The target was the Trk system potassium uptake protein TrkA from Halobacteria: MSHNYTESADDESTTEPGGADYYVLGGGVLGVAVARRLREREHTAVVVDDTVSTADVPVVDAAPTDTDALRDAGLSAASTAIVATCSDERNLLVAQLIRARFDGLRVVVLANADGRVGVFADAGHEPVCVTSAISDAVAEHV

The starting design was a 63-residue minibinder: SKEELIDELIKNFKELMKKFGKSEEEAERREERFRRLIKSMEKHHSPGTLKSLIKSAKAILAQ

Computed backbone of the complex, before any changes:
Amino acid sequence: MSHNYTESADDESTTEPGGADYYVLGGGVLGVAVARRLREREHTAVVVDDTVSTADVPVVDAAPTDTDALRDAGLSAASTAIVATCSDERNLLVAQLIRARFDGLRVVVLANADGRVGVFADAGHEPVCVTSAISDAVAEHV
Amino acid sequence: SKEELIDELIKNFKELMKKFGKSEEEAERREERFRRLIKSMEKHHSPGTLKSLIKSAKAILAQ
Repeated sequence: MSHNYTESADDESTTEPGGADYYVLGGGVLGVAVARRLREREHTAVVVDDTVSTADVPVVDAAPTDTDALRDAGLSAASTAIVATCSDERNLLVAQLIRARFDGLRVVVLANADGRVGVFADAGHEPVCVTSAISDAVAEHV
Repeated sequence: SKEELIDELIKNFKELMKKFGKSEEEAERREERFRRLIKSMEKHHSPGTLKSLIKSAKAILAQ
């Protein structure tokens, strides 16, 4: 009895839904997967999306563009925002809003389409190309 | 037209910068940068995507 309760309860009870280090802006399959991987590596991470009703990670029910909701959810104290919607144009808008509202916050932007990495890099964002990340991983296993 | 939608998006973006407390000069610099960036993606824009972004920007402005 005393030996077993730390395994299940601690994983859930140690979550800080209003004070995570990582905010994943966009709750599609990729965004949720990124948040899950961060939590597997012992980081605190939440997803921000107003269209996701269930996930195995904490979700802030807000649009990624809603910078007031992001502030209320604790983004001002976070280390990193990860912009991961399925639209590169929306990711550009969101990243620009975050950089304007939250000085000093690290912003990582997922680039969904080939050739968009340069656009995000020119904006001063830290891009990650989805296609390149996958192909690099495959090439490393040959 | 896509140009008209881009102009509307950029106008709303400038108003957001001022709402966020940026000076007129800083808002103009950020506006010009955003215009260049969104236009560099222009070949791949759909009007629906641009309309959605405008709606998002207007919703924030209405708060």

The site on TrkA was mostly helical. Its nonpolar side chains, L92, L93, L97, A100, V119 and A123, lay among polar and charged ones, including E89, R90, Q96, R116 and D122. All three binder helices met this surface, with help from the loops. The structures and binding effects described here were predicted by computer, not measured in experiments.

## Design 1: K22I, R33I, S52T

The binder's loop residue K22 hydrogen-bonded to the backbone of target A100, and R33 in helix 2 to that of target A123. S52 in helix 3 grazed target R90. Together, the three changes appeared detrimental to predicted binding. The variant could not be placed reliably on the target. Isoleucine has no side-chain hydrogen-bond donor, which may have mattered, but no single change could be blamed.

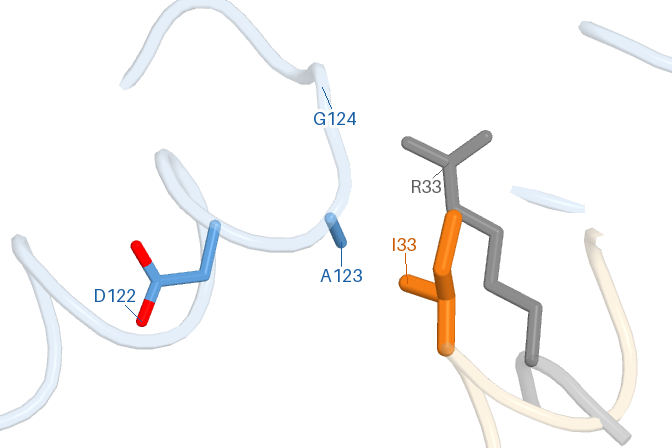
R33I near target D122, A123 and G124, with the old side chain gray, the new one orange and target residues blue. Dashes in these pictures mark polar contacts in a single prediction; the text goes by what most predictions agree on, which may be fewer bonds.

## Design 2: R33N, I38R, H44D

R33 bonded to the backbone of target A123, I38 in helix 2 lay against target E89, and H44 in the following loop rested on target R116. This variant's modelled binding underperformed the running best. Its position was uncertain, so new contacts could not be assigned. Two changes offered charges opposite to their target neighbors, but that was apparently not enough in this combination.

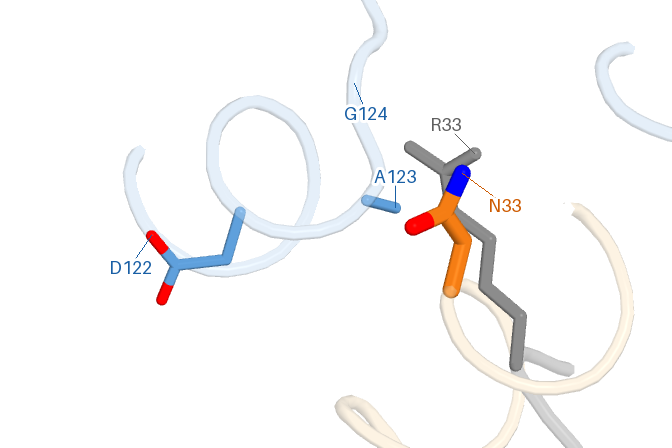
R33N beside target D122, A123 and G124.

## Design 3: L53Q

L53 in helix 3 nestled against target E89, R90 and L93. Set against the running best, L53Q was predicted to fall short. No dependable binding arrangement emerged. Glutamine is close to leucine in size, but its polar amide probably suited neither L93 nor the hydrocarbon stems of the two charged target residues.

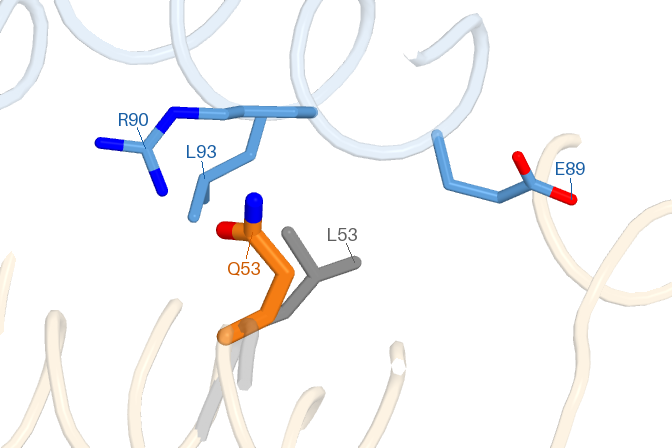
L53Q laid onto the earlier design's pose, with target E89, R90 and L93.

## Design 4: F13H

The ring of F13 in helix 1 lay on target Q96 and L97. The computed outcome of F13H for engagement of the target was a loss. The geometry of the complex was left in doubt. Histidine kept a flat ring, so the likely cost was its smaller, more polar surface.

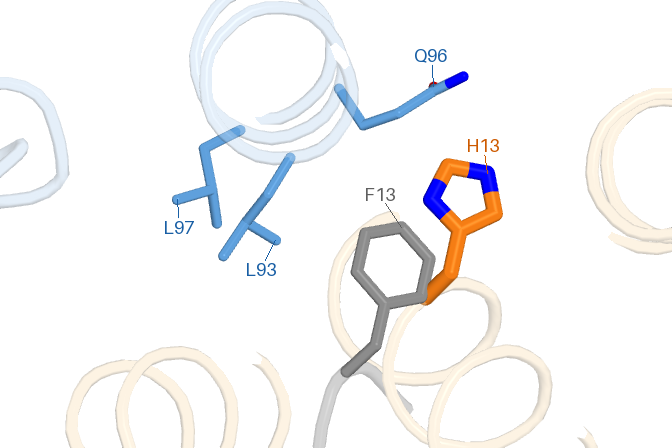
F13H with target L93, Q96 and L97.

## Design 5: R33Q

R33 reached from helix 2 to hydrogen-bond with the backbone of target A123. R33Q was predicted to be strongly favorable for binding and became the running best. Q33 bonded to target Q96 instead, and binder M41 gained contact with target F120. A shorter, neutral side chain that can both donate and accept hydrogen bonds plausibly let helix 2 sit more comfortably.

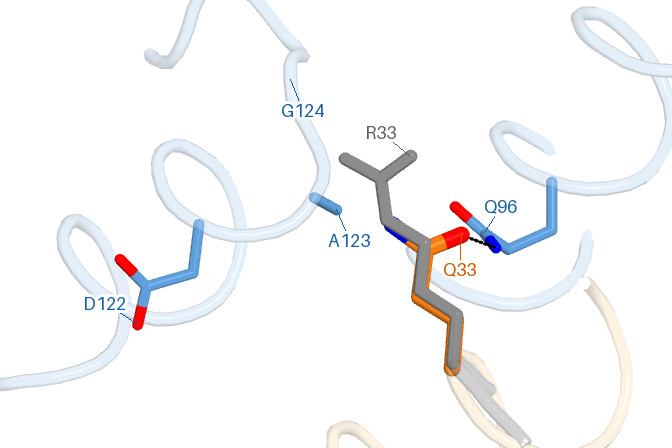
R33Q with target Q96, D122, A123 and G124.

## Design 6: R30K, L37Y, L53G

In helix 2, R30 touched target A100, and L37 sat among target L92, V119 and A123. L53 covered target E89, R90 and L93. The three changes appeared highly detrimental to modelled binding. No trustworthy placement was found. Tyrosine may have crowded its nonpolar neighbors, while glycine removed a packing side chain and tends to loosen helices, but these effects were not separated.

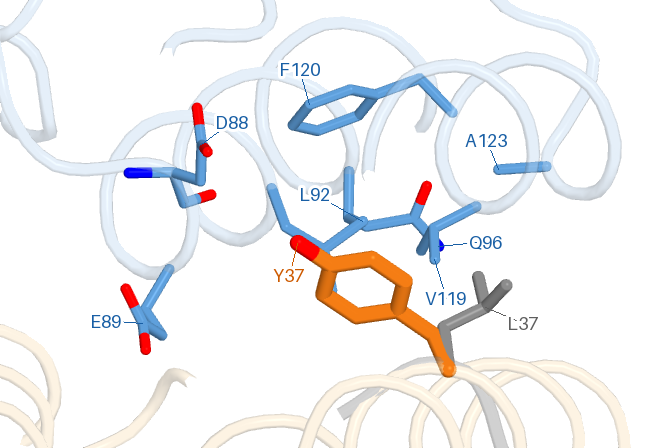
L37Y laid onto the earlier design's pose, among target residues including L92, V119, F120 and A123.

## Design 7: H44T

The binder's loop residue H44 leaned on target R116. The H44T variant's predicted binding roughly paralleled the running best, which stayed in place. T44 hydrogen-bonded to R116, suggesting that ring packing had been traded for a polar contact of similar worth.

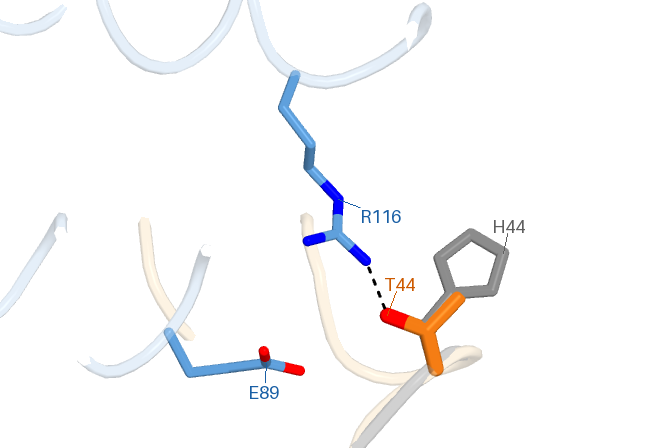
H44T near target E89 and R116.

## Design 8: I10A, R30E

I10 in helix 1 had no lasting contact with the target, while R30 rested on target A100. In the computed ranking, this pair stood below the running best. A10 also lacked a steady contact, and E30 only brushed target Q96. The hydrogen bonds from binder K22 to target A100 and from binder Q33 to target Q96 disappeared. Charge reversal may have disturbed them, or alanine may have weakened the binder's own packing.

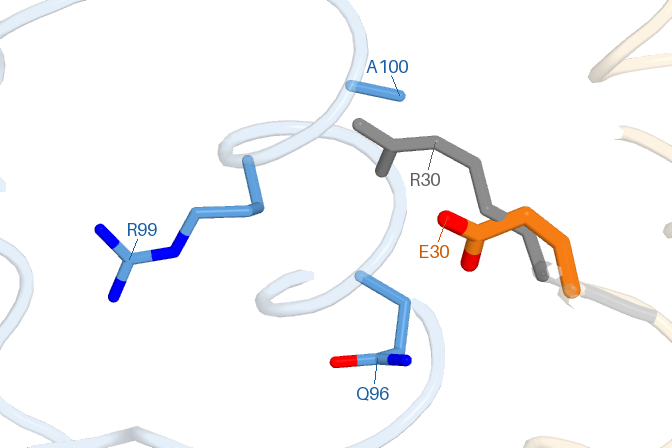
R30E with target Q96, R99 and A100.

## Design 9: H44T, H45T

In the loop after helix 2, H44 lay against target R116, and H45 touched and hydrogen-bonded to target E89. The predicted outcome of replacing both was an improvement, and both threonines were carried forward. T44 bonded to R116 and T45 kept both interactions with E89, although binder M41 lost touch with target D88 and F120. Since H44T alone had made little difference, H45T seemed responsible, by itself or in concert with T44. Compact hydroxyl side chains perhaps fitted this charged edge better.

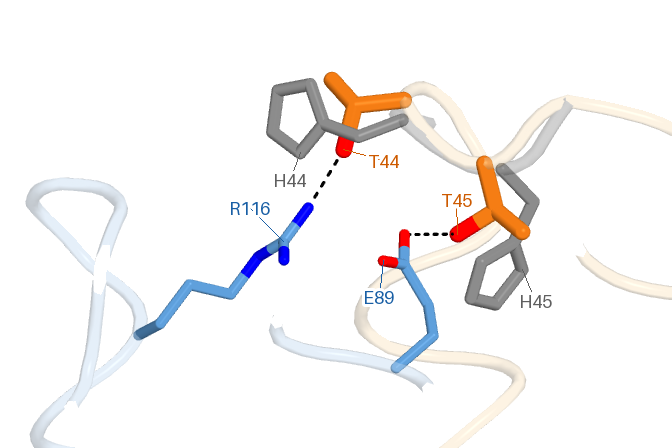
H44T and H45T with target E89 and R116.

## Design 10: L16Y, F20M, R30K

In helix 1, L16 skimmed target L97, and F20 spread over target L97, A100 and R101. Binder R30 also met A100. This combination was computed to be very unfavorable for binding. Y16 hydrogen-bonded to target T67 and contacted L97 and A100, but M20 kept only R101, and K30 had no steady partner. A backbone hydrogen bond between binder S52 and target R90 was also lost. The losses presumably outweighed what tyrosine added.

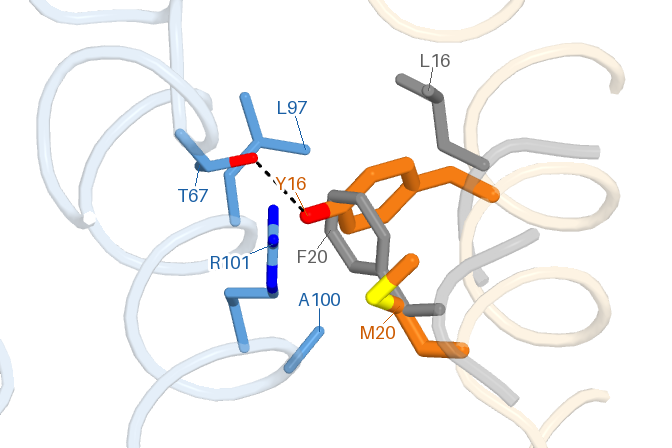
L16Y and F20M with target T67, L97, A100 and R101.

## Design 11: Q33Y

Binder Q33 held a hydrogen bond to target Q96. Q33Y appeared severely detrimental to predicted binding. Y33 found no stable contact, and binder F13 lost target L97, though binder M41 regained target D88. The bulky, rigid ring probably could not put its polar group where glutamine's amide had been.

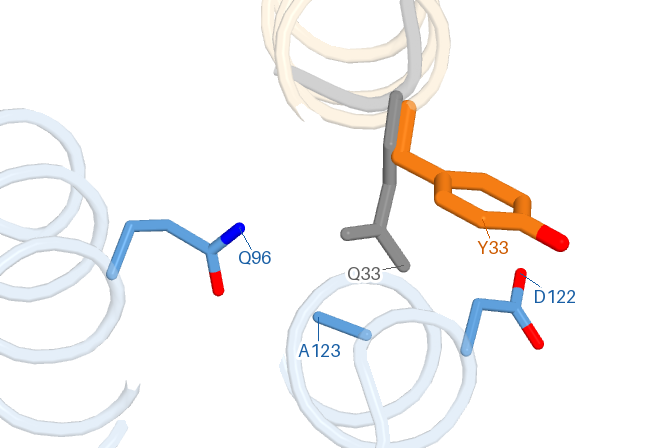
Q33Y with target Q96, D122 and A123.

## Design 12: L16V

L16 in helix 1 made only glancing contact with target L97. The L16V variant's modelled binding was about level with the running best, and it was not adopted. V16 remained marginal. Binder F13 exchanged target L97 for L93, while binder I60 exchanged target T65 for L97, so packing seemed merely redistributed.

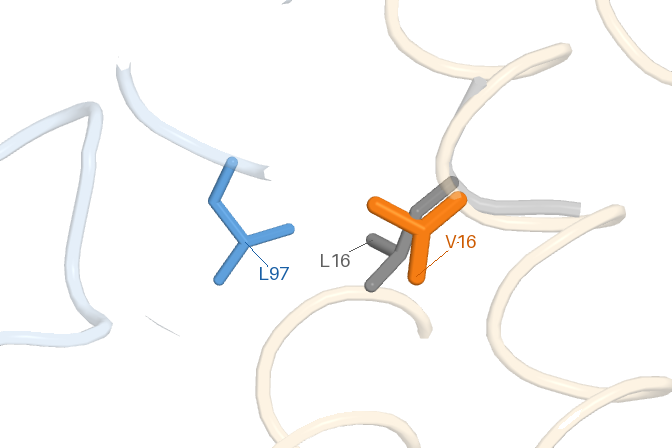
L16V beside target L97.

## Design 13: M41D

M41 in helix 2 lay among target E89, L92, R116 and V119. Compared with the running best, M41D was predicted to perform far worse. D41 scarcely reached target A113 and R116, and the binder shifted. New contacts formed with target Q96 and the backbone of target D122, but binder F13 lost target L97, and target A100 lost its packing with binder M17 and its hydrogen bond from binder K22. A short, charged aspartate likely could not fill methionine's space, and E89 may have repelled it.

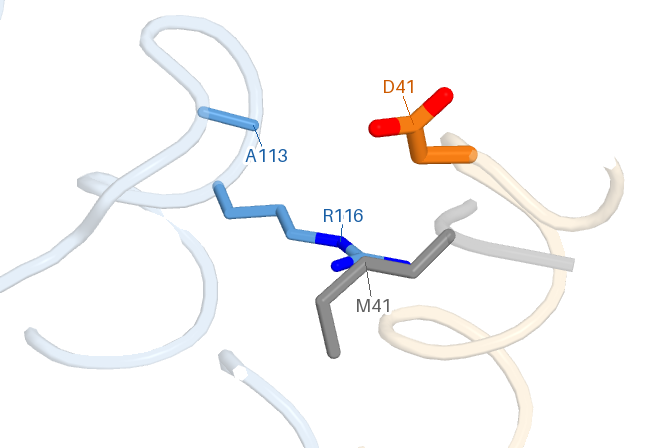
M41D with target A113 and R116, the old binder laid onto the new pose.

## Design 14: L16V, E31A, S40R

L16 grazed target L97. In helix 2, E31 had no regular target partner and S40 just reached target V119. The computed outcome for engagement of the target was a gain, and all three changes were kept. V16 and A31 stayed peripheral, whereas R40 lay along V119 and formed a salt bridge with target D122. Binder F13 and I60 repacked much as with L16V alone, and binder M41 regained target D88. Arginine's long stem and charged tip offered the likeliest explanation, but S40R was not tested alone, and helix-favoring alanine may have contributed.

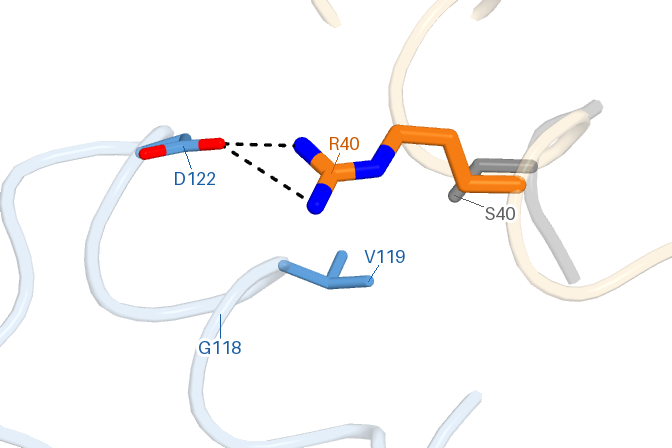
S40R with target G118, V119 and D122.

## Design 15: F20W, Q63R

F20 covered target T67, L97, A100 and R101, and the binder's terminal Q63 hydrogen-bonded to target D66. The pair was predicted to be roughly neutral for binding and was not retained. W20 kept the same neighbors, and R63 formed a salt bridge with D66. Binder F13, I38 and M41 added contacts with target L97, L92 and F120, respectively. The contacts did not explain why no benefit followed.

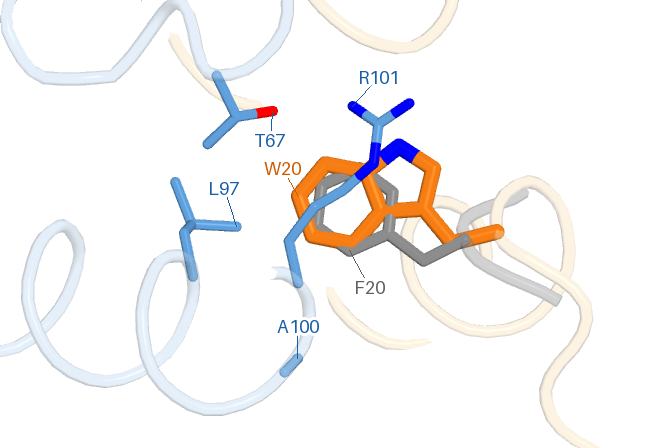
F20W with target T67, L97, A100 and R101.

## Design 16: K22F, F34Y, I38M

K22 touched target A100 and bonded to its backbone. In helix 2, F34 sat on target L92, L93 and Q96, and I38 on target E89. These changes appeared largely inconsequential for modelled binding, so the running best stood. F22 still touched A100 without the hydrogen bond, Y34 kept its neighbors, and M38 moved to L92. Binder R30 lost A100, and binder Q33 lost its bond to Q96. Packing by the new side chains may have offset those losses.

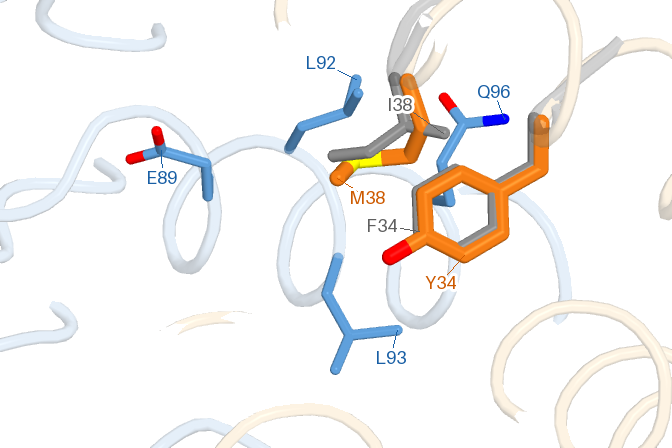
F34Y and I38M with target E89, L92, L93 and Q96.

## The best design and its lessons

Design 14 was the best overall and was predicted to bind far better than the start. It carried L16V, E31A, R33Q, S40R, H44T and H45T: SKEELIDELIKNFKEVMKKFGKSEEEAERRAEQFRRLIKRMEKTTSPGTLKSLIKSAKAILAQ

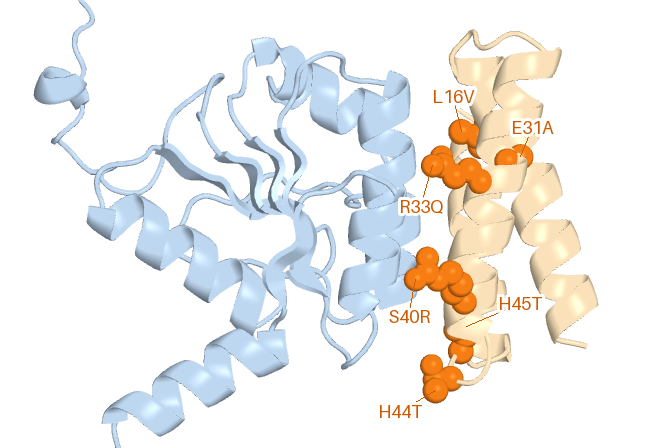
The whole final complex, with the target pale blue, the binder pale orange and side chains that differ from the start as orange spheres.

The predictions favored a nonpolar center on the binder: F13, F34 and L53 around target L93, L37 and M41 around target L92, and M17 and F20 at target A100. Larger aromatic side chains were tolerated at binder positions 20 and 34, at least in combination with other changes.

Around that center, they favored polar side chains of suitable reach: glutamine at binder position 33 for target Q96, threonines at 44 and 45 for target R116 and E89, and probably arginine at 40 for target D122. Binder S52 and S56 supplied hydrogen bonds to target R90.

They disfavored polar replacements in the binder's nonpolar contact patch, as in F13H, L53Q and especially M41D, and they strongly disfavored tyrosine at position 33. Every design that replaced binder R30 also ranked lower, though always with other changes present. Above all, the predictions favored keeping the nonpolar center intact while fitting polar partners to its rim.